# Editing a minibinder for a Flavobacterium EF-hand protein

How do you grip a surface where oily side chains sit among charges of both signs? Covering the oily groups is usually favorable, but any polar group buried alongside them loses water and needs a new partner. That is the problem posed by the strands and loops of our target, an EF-hand domain-containing protein from Flavobacterium. Every structure and binding effect here is computed, not measured.

Target sequence: MKKFLFLLLTLFFLTPKYAQNTEANETNQENFSLEGALAMFKNSTSLEDFERAINEENNNVNNLDLNNDGATDYVTVEDFIDGSDHVIILSALVGNSEKQDIATLNIEKRGNEEAYLQIIGDDDLFDKNTIVEPYDVYEKTIEDKGPSILDIIPARVIVNVWSWPCIRFIYAPGYHLWVSPVRWSLYPRWWKPWRPMAHTLFITHIHKHRIHFHRTKTHIIRPHIKYLSRKKARASFVRTRKIQHNIREKRHRR

Starting 64-residue binder: MELTEKERRFLERRIRLLEKHNNRVVFPVPPEAREKYLAFLRERGYEAELVGDGEEVSLRKRRR

Folding the sequences together gives this model.
């Protein structure tokens, strides 16, 4: 009787460790659609409208459950202004005073009615240099060559996003800086978290967003120096969990 | 060095693409041609700069 109890306790301790490692690697990667976020932003009339759109279950943008509580994490929107440029920061609420940056929409204004946009996934959640930009049909230049093999890669036309309602909103006279008022446990009345779907199913739902958006590794938006200097001090749930895991691994080895 | 006829036609096609769409065009550039491609485009009144760690040229119409 007592020997069975010890055996069960031993199995219990081993199982959580294996499951925890597997879940951390699978559940965090690309459970947020960068293309979907751009699709919502393109059709939004304000940053508040945008925040609501990315947090609607049927829009298939947000599938995050970073704290593994079985419910989707609310994503906040915050505008950071650097001169005529905007960095729109998307961050998941994962606990009291715990946030995780997911992505930034980086917006460069160029002259009177010209703006360009890239969304960049946070390195904590996406592969390095995971960048999505608006895509228009571009002419593939079929050319015998220039002086190298690189000259046969098609040119791409970068979409001017000035006509997008949310771009007009943030550049309108009288615009006031938008920062989401939402905090942990102080959610909007319309917010009803849902159970995240399995990652493989989520991937099938987000393909519809890719028609007008494509991935690149090339940054074409000028750097936002003030934002980049502050990014290092921003809290990260994922990095904190990795530090705690490494401490646990070190103690097990010695 | 000087542009070859192939290089000139290549750059002129990029300029036509920019003018057709009135947008910003990005295309690859070999390392040895970076300076001469930028010079050619700038001489014609376009704004051209290297992006992607110098691997591509970003081409756009002059700022107002």
């Amino acid at each position: 009787m007592k020997k069975f109890l010890f055996l069960l306790l031993t199995l219990f301790f081993l199982t959580p460790k294996y499951a925890q490692n597997t879940e951390a690697n699978e559940t965090n990667q690309e459970n947020f659609s960068l293309e979907g976020a751009l699709a919502m932003f393109k059709n939004s009339t304000s940053l508040e409208d945008f925040e609501r759109a990315i947090n609607e279950e049927n829009n298939n943008v947000n599938n995050l459950d970073l704290n593994n509580d079985g419910a989707t994490d609310y994503v906040t929107v915050e505008d950071f202004i650097d001169g005529s440029d905007h960095v729109i920061i998307l961050s998941a609420l994962v606990g009291n005073s715990e946030k995780q940056d997911i992505a930034t929409l980086n917006i460069e204004k160029r002259g009177n009615e010209e703006a360009y946009l890239q969304i960049i996934g946070d390195d904590d959640l996406f592969d390095k240099n995971t960048i999505v930009e608006p895509y228009d049909v571009y002419e593939k230049t079929i050319e015998d060559k220039g002086p190298s093999i690189l000259d046969i890669i098609p040119a791409r036309v970068i979409v001017n996003v000035w006509s997008w309602p949310c771009i007009r909103f943030i550049y309108a006279p009288g615009y006031h800086l938008w920062v989401s008022p939402v905090r942990w446990s102080l959610y909007p009345r319309w917010w009803k978290p849902w159970r995240p779907m399995a990652h493989t199913l989520f991937i099938t739902h987000i393909h519809k967003h890719r028609i007008h958006f494509h991935r690149t590794k090339t940054h074409i938006i000028r750097p936002h120096i003030k934002y980049l200097s502050r990014k290092k001090a921003r809290a990260s749930f994922v990095r904190t969990r990795k530090i705690q895991h490494n401490i646990r691994e070190k103690r097990h080895r010695r | 060095m000087e542009l070859t006829e192939k290089e000139r036609r290549f750059l002129e096609r990029r300029i036509r693409l920019l003018e057709k769409h009135n947008n910003r065009v990005v295309f690859p550039v070999p390392p040895e041609a970076r300076e001469k491609y930028l010079a050619f485009l700038r001489e014609r009144g376009y704004e051209a700069e290297l992006v992607g760690d110098g691997e591509e040229v970003s081409l756009r119409k002059r700022r107002r």

Each variant edits the binder and is compared with the parent, the best design so far.

## Val26Leu/Arg60His

Val26, in the binder's first strand, pairs backbones with target Arg156 and rests against it and Ile158. Loop residue Arg60 sits near the target's similarly positive Arg110. If both edits were made, would binding suffer?

Prediction: No, it would hold about steady, so the parent stays. Leu26 keeps those contacts and adds target Ile220, while His60 hydrogen-bonds to target Glu114. Extra contacts need not bring a gain.

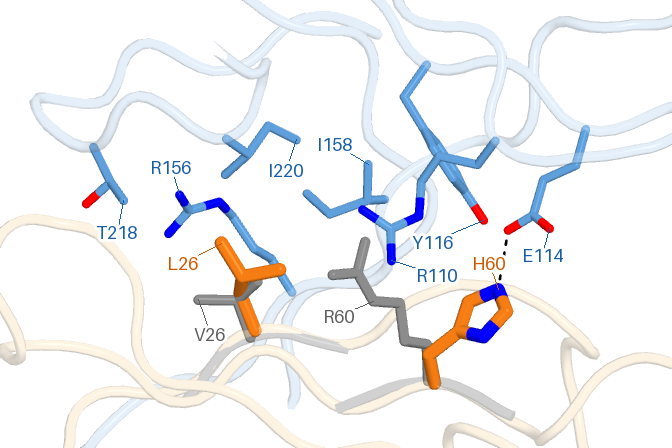
Val26Leu/Arg60His, with old side chains gray, new ones orange and target residues, including Arg110, Glu114, Arg156 and Ile220, blue. The close-ups each come from a single predicted structure, whose polar contacts are dashed; the description keeps to bonds found in a majority of the models.

## His21Glu/Val26Ser

Loop residue His21 leans on target Val157, and Val26 on target Arg156 and Ile158. Does this pair of edits reduce affinity?

Prediction: Yes, sharply, and no reliable bound structure emerges. Putting charged or polar groups against oily neighbors may be costly, though either edit could be responsible.

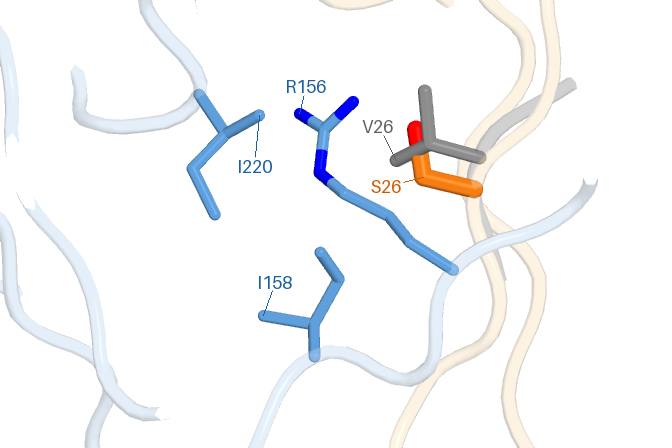
Val26Ser beside target Arg156, Ile158 and Ile220.

## Arg63Gln

Arg63, in the binder's tail, only grazes target Arg110. Does glutamine make this a weaker binder?

Prediction: No, binding is essentially unchanged. Gln63 hydrogen-bonds to target Glu114 without evident benefit, and the edit is not kept.

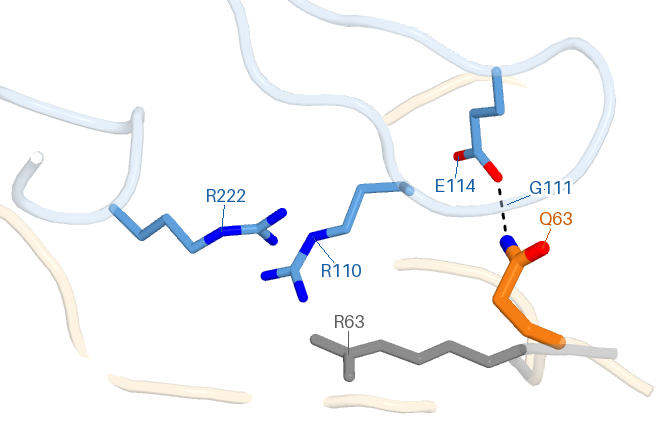
Arg63Gln near target Arg110 and Glu114.

## Phe10Leu/Arg60Phe

Phe10, in the first helix, scarcely reaches target Asp151, and Arg60 lies near target Arg110. Would binding suffer with both replaced?

Prediction: No, it would improve, making this the new parent. Leu10 settles against target Thr141, Phe60 brushes target Arg110, and binder Glu49 gains a salt bridge to that arginine. Relief of charge repulsion may help, but neither edit is tested alone.

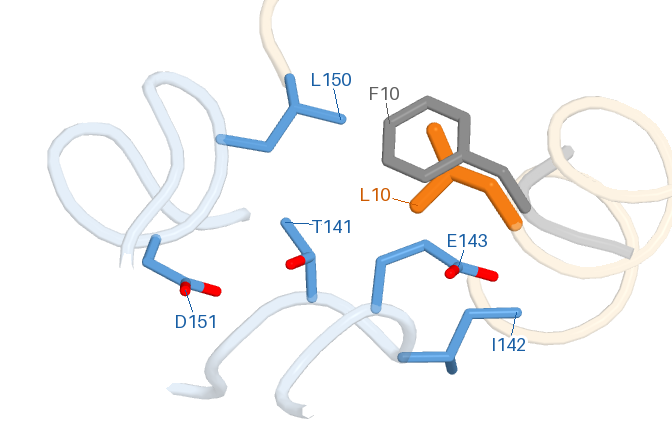
Phe10Leu among target Thr141, Leu150 and Asp151.

## Arg14Lys/Val26Ala

Helical Arg14 lies against target Ala155, while Val26 covers target Arg156 and Ile158. Does shortening both reduce affinity?

Prediction: Yes, it does. Those contacts survive, and Lys14 adds a hydrogen bond to the backbone of target Ile153, so the contacts alone do not explain the loss.

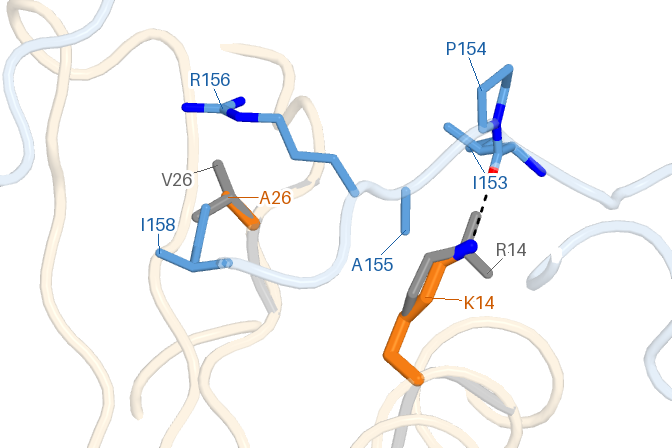
Arg14Lys/Val26Ala by target Ile153, Ala155, Arg156 and Ile158, with the old binder overlaid on the new pose.

## Pro28Asp/Phe60Pro

Pro28, in the first strand, nestles against target Ile153, and Phe60 lightly touches target Arg110. Do these edits make a weaker binder?

Prediction: Yes, far weaker, with no trustworthy placement on the target. Aspartate may be unwelcome beside an oily isoleucine, or the new proline may distort its loop. The effects cannot be separated.

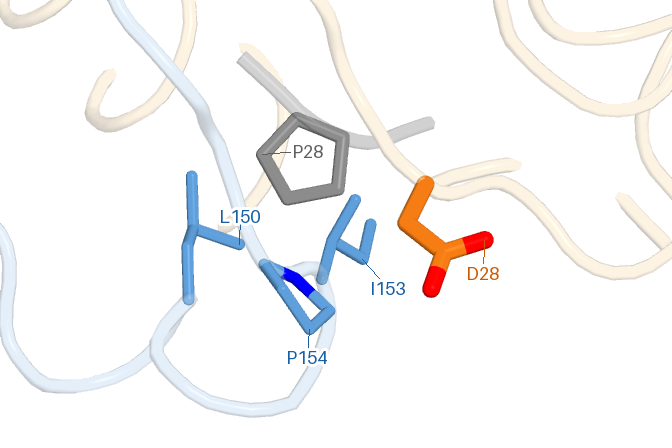
Pro28Asp beside target Leu150, Ile153 and Pro154.

## Phe60Tyr

Phe60 makes only glancing contact with target Arg110. If its ring gained a hydroxyl, would binding suffer?

Prediction: No, it would improve, and Tyr60 is carried forward. The ring now lies against target Arg110. Tyrosine plausibly suits this charged patch because it offers arginine an aromatic face while keeping a polar tip.

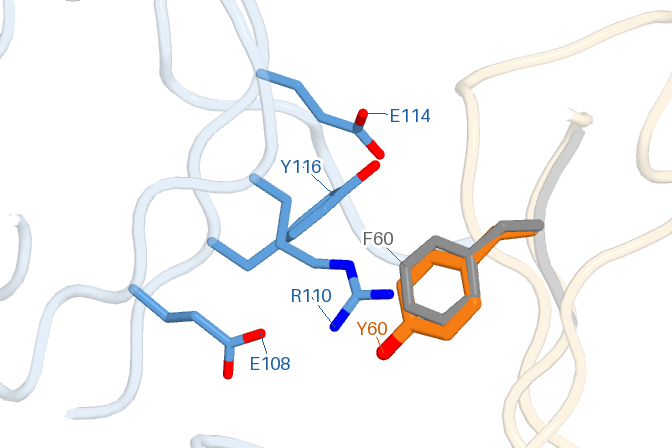
Phe60Tyr with target Glu108, Arg110, Glu114 and Tyr116.

## Arg63Gln alongside Tyr60

In this parent, Arg63 sits close to the like charge of target Arg110. Does neutral glutamine reduce affinity?

Prediction: Yes, it lowers it. Gln63 finds no lasting partner, and binder Arg24 loses its hold on target Ile220 while approaching target Arg110. The cost may be indirect, and an edit that is harmless in one parent need not be in another.

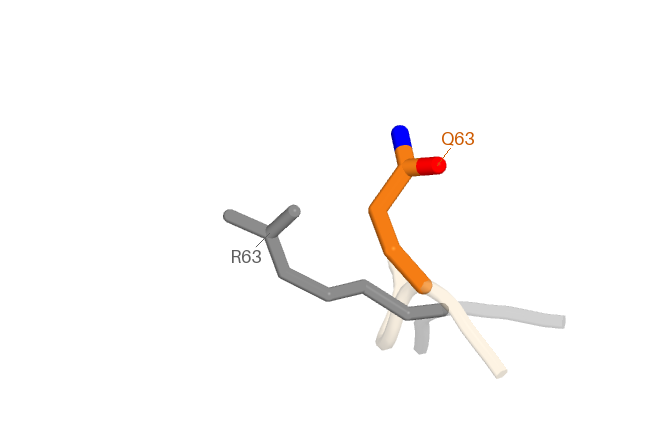
Arg63Gln, with the old binder overlaid on the new pose and no target residue near enough to draw.

## Asn23Gly

Asn23, in the first strand, only skims target Glu114, Tyr116 and Asn160. Does removing its side chain make a weaker binder?

Prediction: No, a stronger one, which becomes the parent. Gly23 touches little, but its neighbor Asn22 now meets target Asn160 through packing and hydrogen bonds, one between backbones. Glycine's small size and flexibility probably allow this fit, apparently outweighing a lost salt bridge between binder Arg13 and target Glu143.

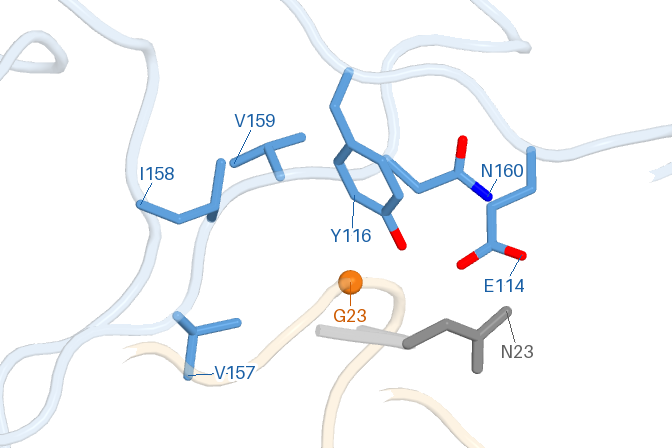
Asn23Gly near target Tyr116, Val157 and Asn160.

## Arg24Gln/Val25Arg

Along the same strand, Arg24 lies against target Tyr116, Ile158 and Ile220 and hydrogen-bonds to all three. Val25 hardly meets target Ala155 through Val157. Do these edits reduce affinity?

Prediction: Yes, greatly, leaving the bound arrangement uncertain. Losing the well-connected Arg24 side chain is a plausible cause, though Arg25 could also interfere.

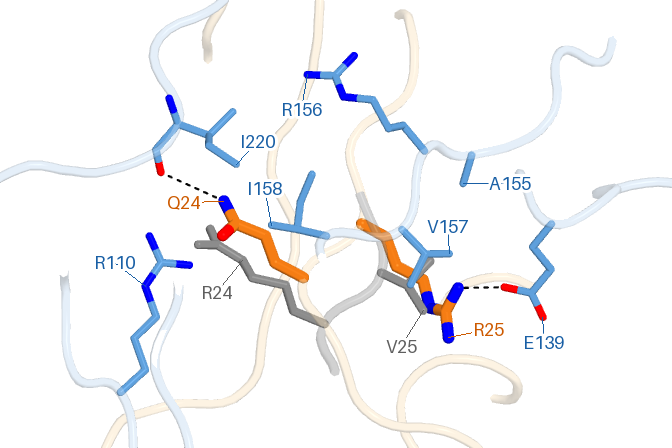
Arg24Gln/Val25Arg with target Ala155 through Ile158 and Ile220.

## Val51Leu

Val51, in the second strand, rests on target Ile220. If it became leucine, would binding suffer?

Prediction: Yes, badly. Leu51 only grazes target Thr218 and Ile220, and binder Arg24 loses its packing against target Ile158 and Ile220. Compact, strand-friendly valine may support this cluster in a way that leucine's shape cannot.

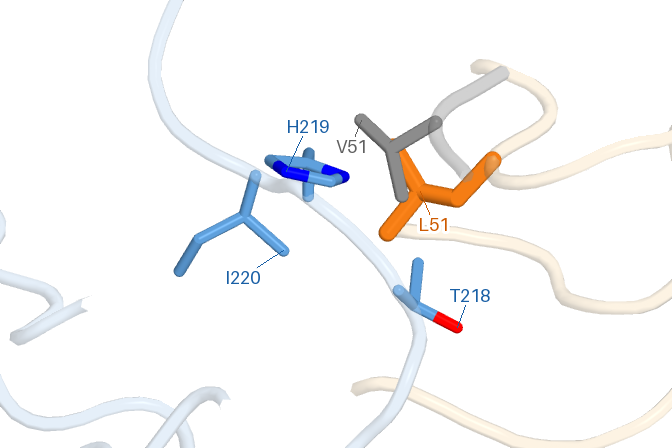
Val51Leu beside target Thr218, His219 and Ile220.

## Asn22Ile

Loop residue Asn22 packs against target Asn160 and hydrogen-bonds to it. Does isoleucine make a weaker binder?

Prediction: Yes, much weaker. Ile22 makes only faint contact with target Val157 through Asn160. A hydrocarbon cannot replace an amide's hydrogen bonding, and the backbone bond disappears too, which likely adds to the cost.

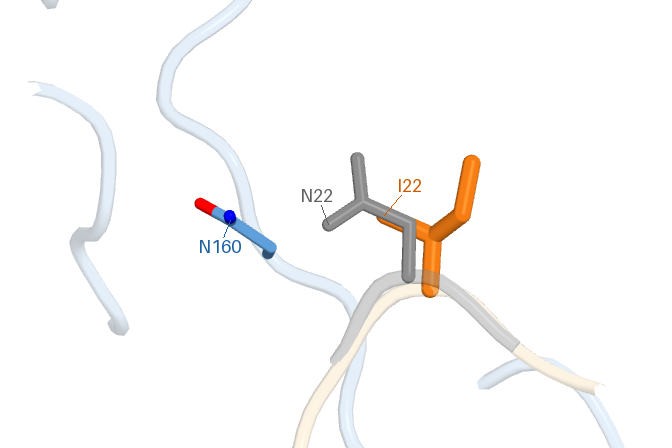
Asn22Ile beside target Asn160.

## Gly23Leu/Gly52Thr

Gly23 skims target Tyr116 and Val157 through Asn160, while loop residue Gly52 pairs backbones with target His219. Does giving both side chains reduce affinity?

Prediction: Yes, steeply. Leu23 meets target Val157 and Thr52 meets target Thr218, but the backbone bonds to target His219 and Asn160 vanish. Added bulk may hold the chains apart, though each edit's share is unknown.

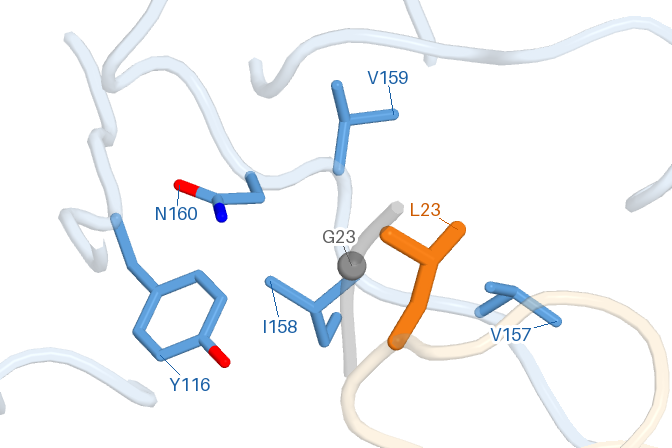
Gly23Leu near target Tyr116, Val157 and Asn160.

## Asn22Leu

The parent's Asn22 hydrogen-bonds to target Asn160. Would binding suffer with leucine, similar in shape but nonpolar?

Prediction: Yes, it would. Leu22 scarcely contacts target Asn160, and the hydrogen bonds are gone. As with isoleucine, this suggests that the position needs polar chemistry.

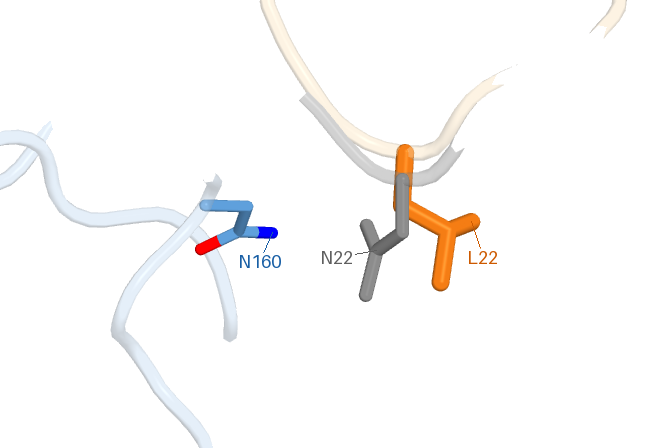
Asn22Leu beside target Asn160.

## Tyr60Glu

Tyr60 rests against target Arg110 and Tyr116. Does a negative charge here make a weaker binder?

Prediction: Yes, far weaker. Glu60 forms a salt bridge with target Arg110 but sits near the target's negative Glu114. Binder Glu47 loses its own bridge to that arginine, and binder Arg24 releases target Ile220. Trading one bridge for another probably cannot repay the lost packing and added repulsion.

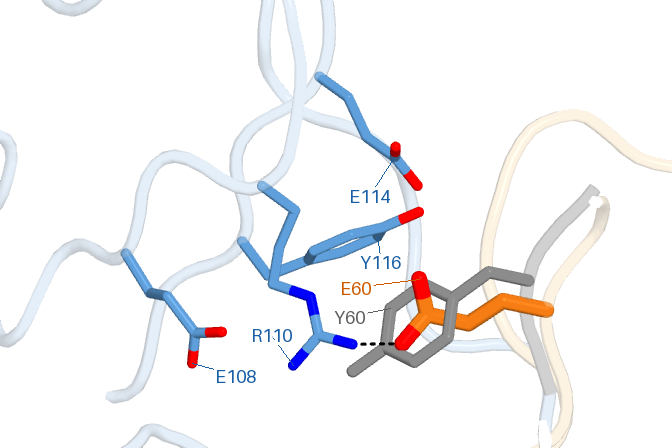
Tyr60Glu with target Glu108, Arg110, Glu114 and Tyr116.

## What this target wants

The best design carries Phe10Leu/Asn23Gly/Arg60Tyr and is predicted to bind far better than the start.

Its sequence: MELTEKERRLLERRIRLLEKHNGRVVFPVPPEAREKYLAFLRERGYEAELVGDGEEVSLYKRRR

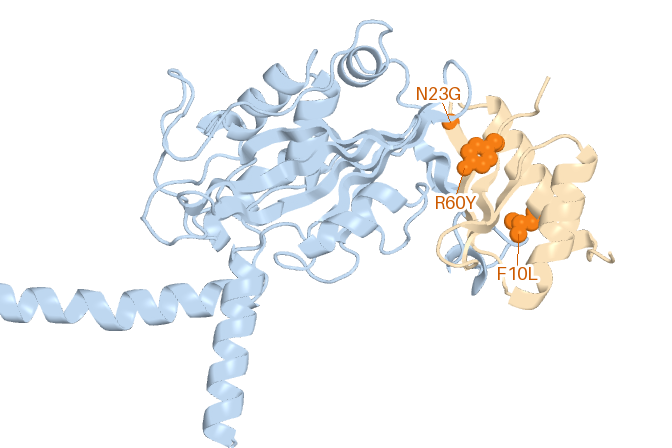
The final complex, with the target pale blue, the binder pale orange and side chains that differ from the start as orange spheres.

The predictions favor a binder strand that pairs backbones with target Arg156 and Ile158. It carries the long Arg24, followed by nonpolar side chains at positions 26 to 28. Just before it, they favor a hydrogen-bonding Asn22 facing target Asn160, with glycine at 23 apparently making room.

Against the target's His219 and Ile220, the favored arrangement is compact Val51 beside Gly52. Near target Arg110, tyrosine fares best of the residues tried at binder position 60, while binder Glu47 and Glu49 supply the salt bridges.

The predictions argue against oily replacements for Asn22, leucine at 51 and glutamate at 60. More tentatively, since those edits come in pairs, they discourage enlarging the two glycines, replacing Arg24, or putting polar groups at 26 and 28.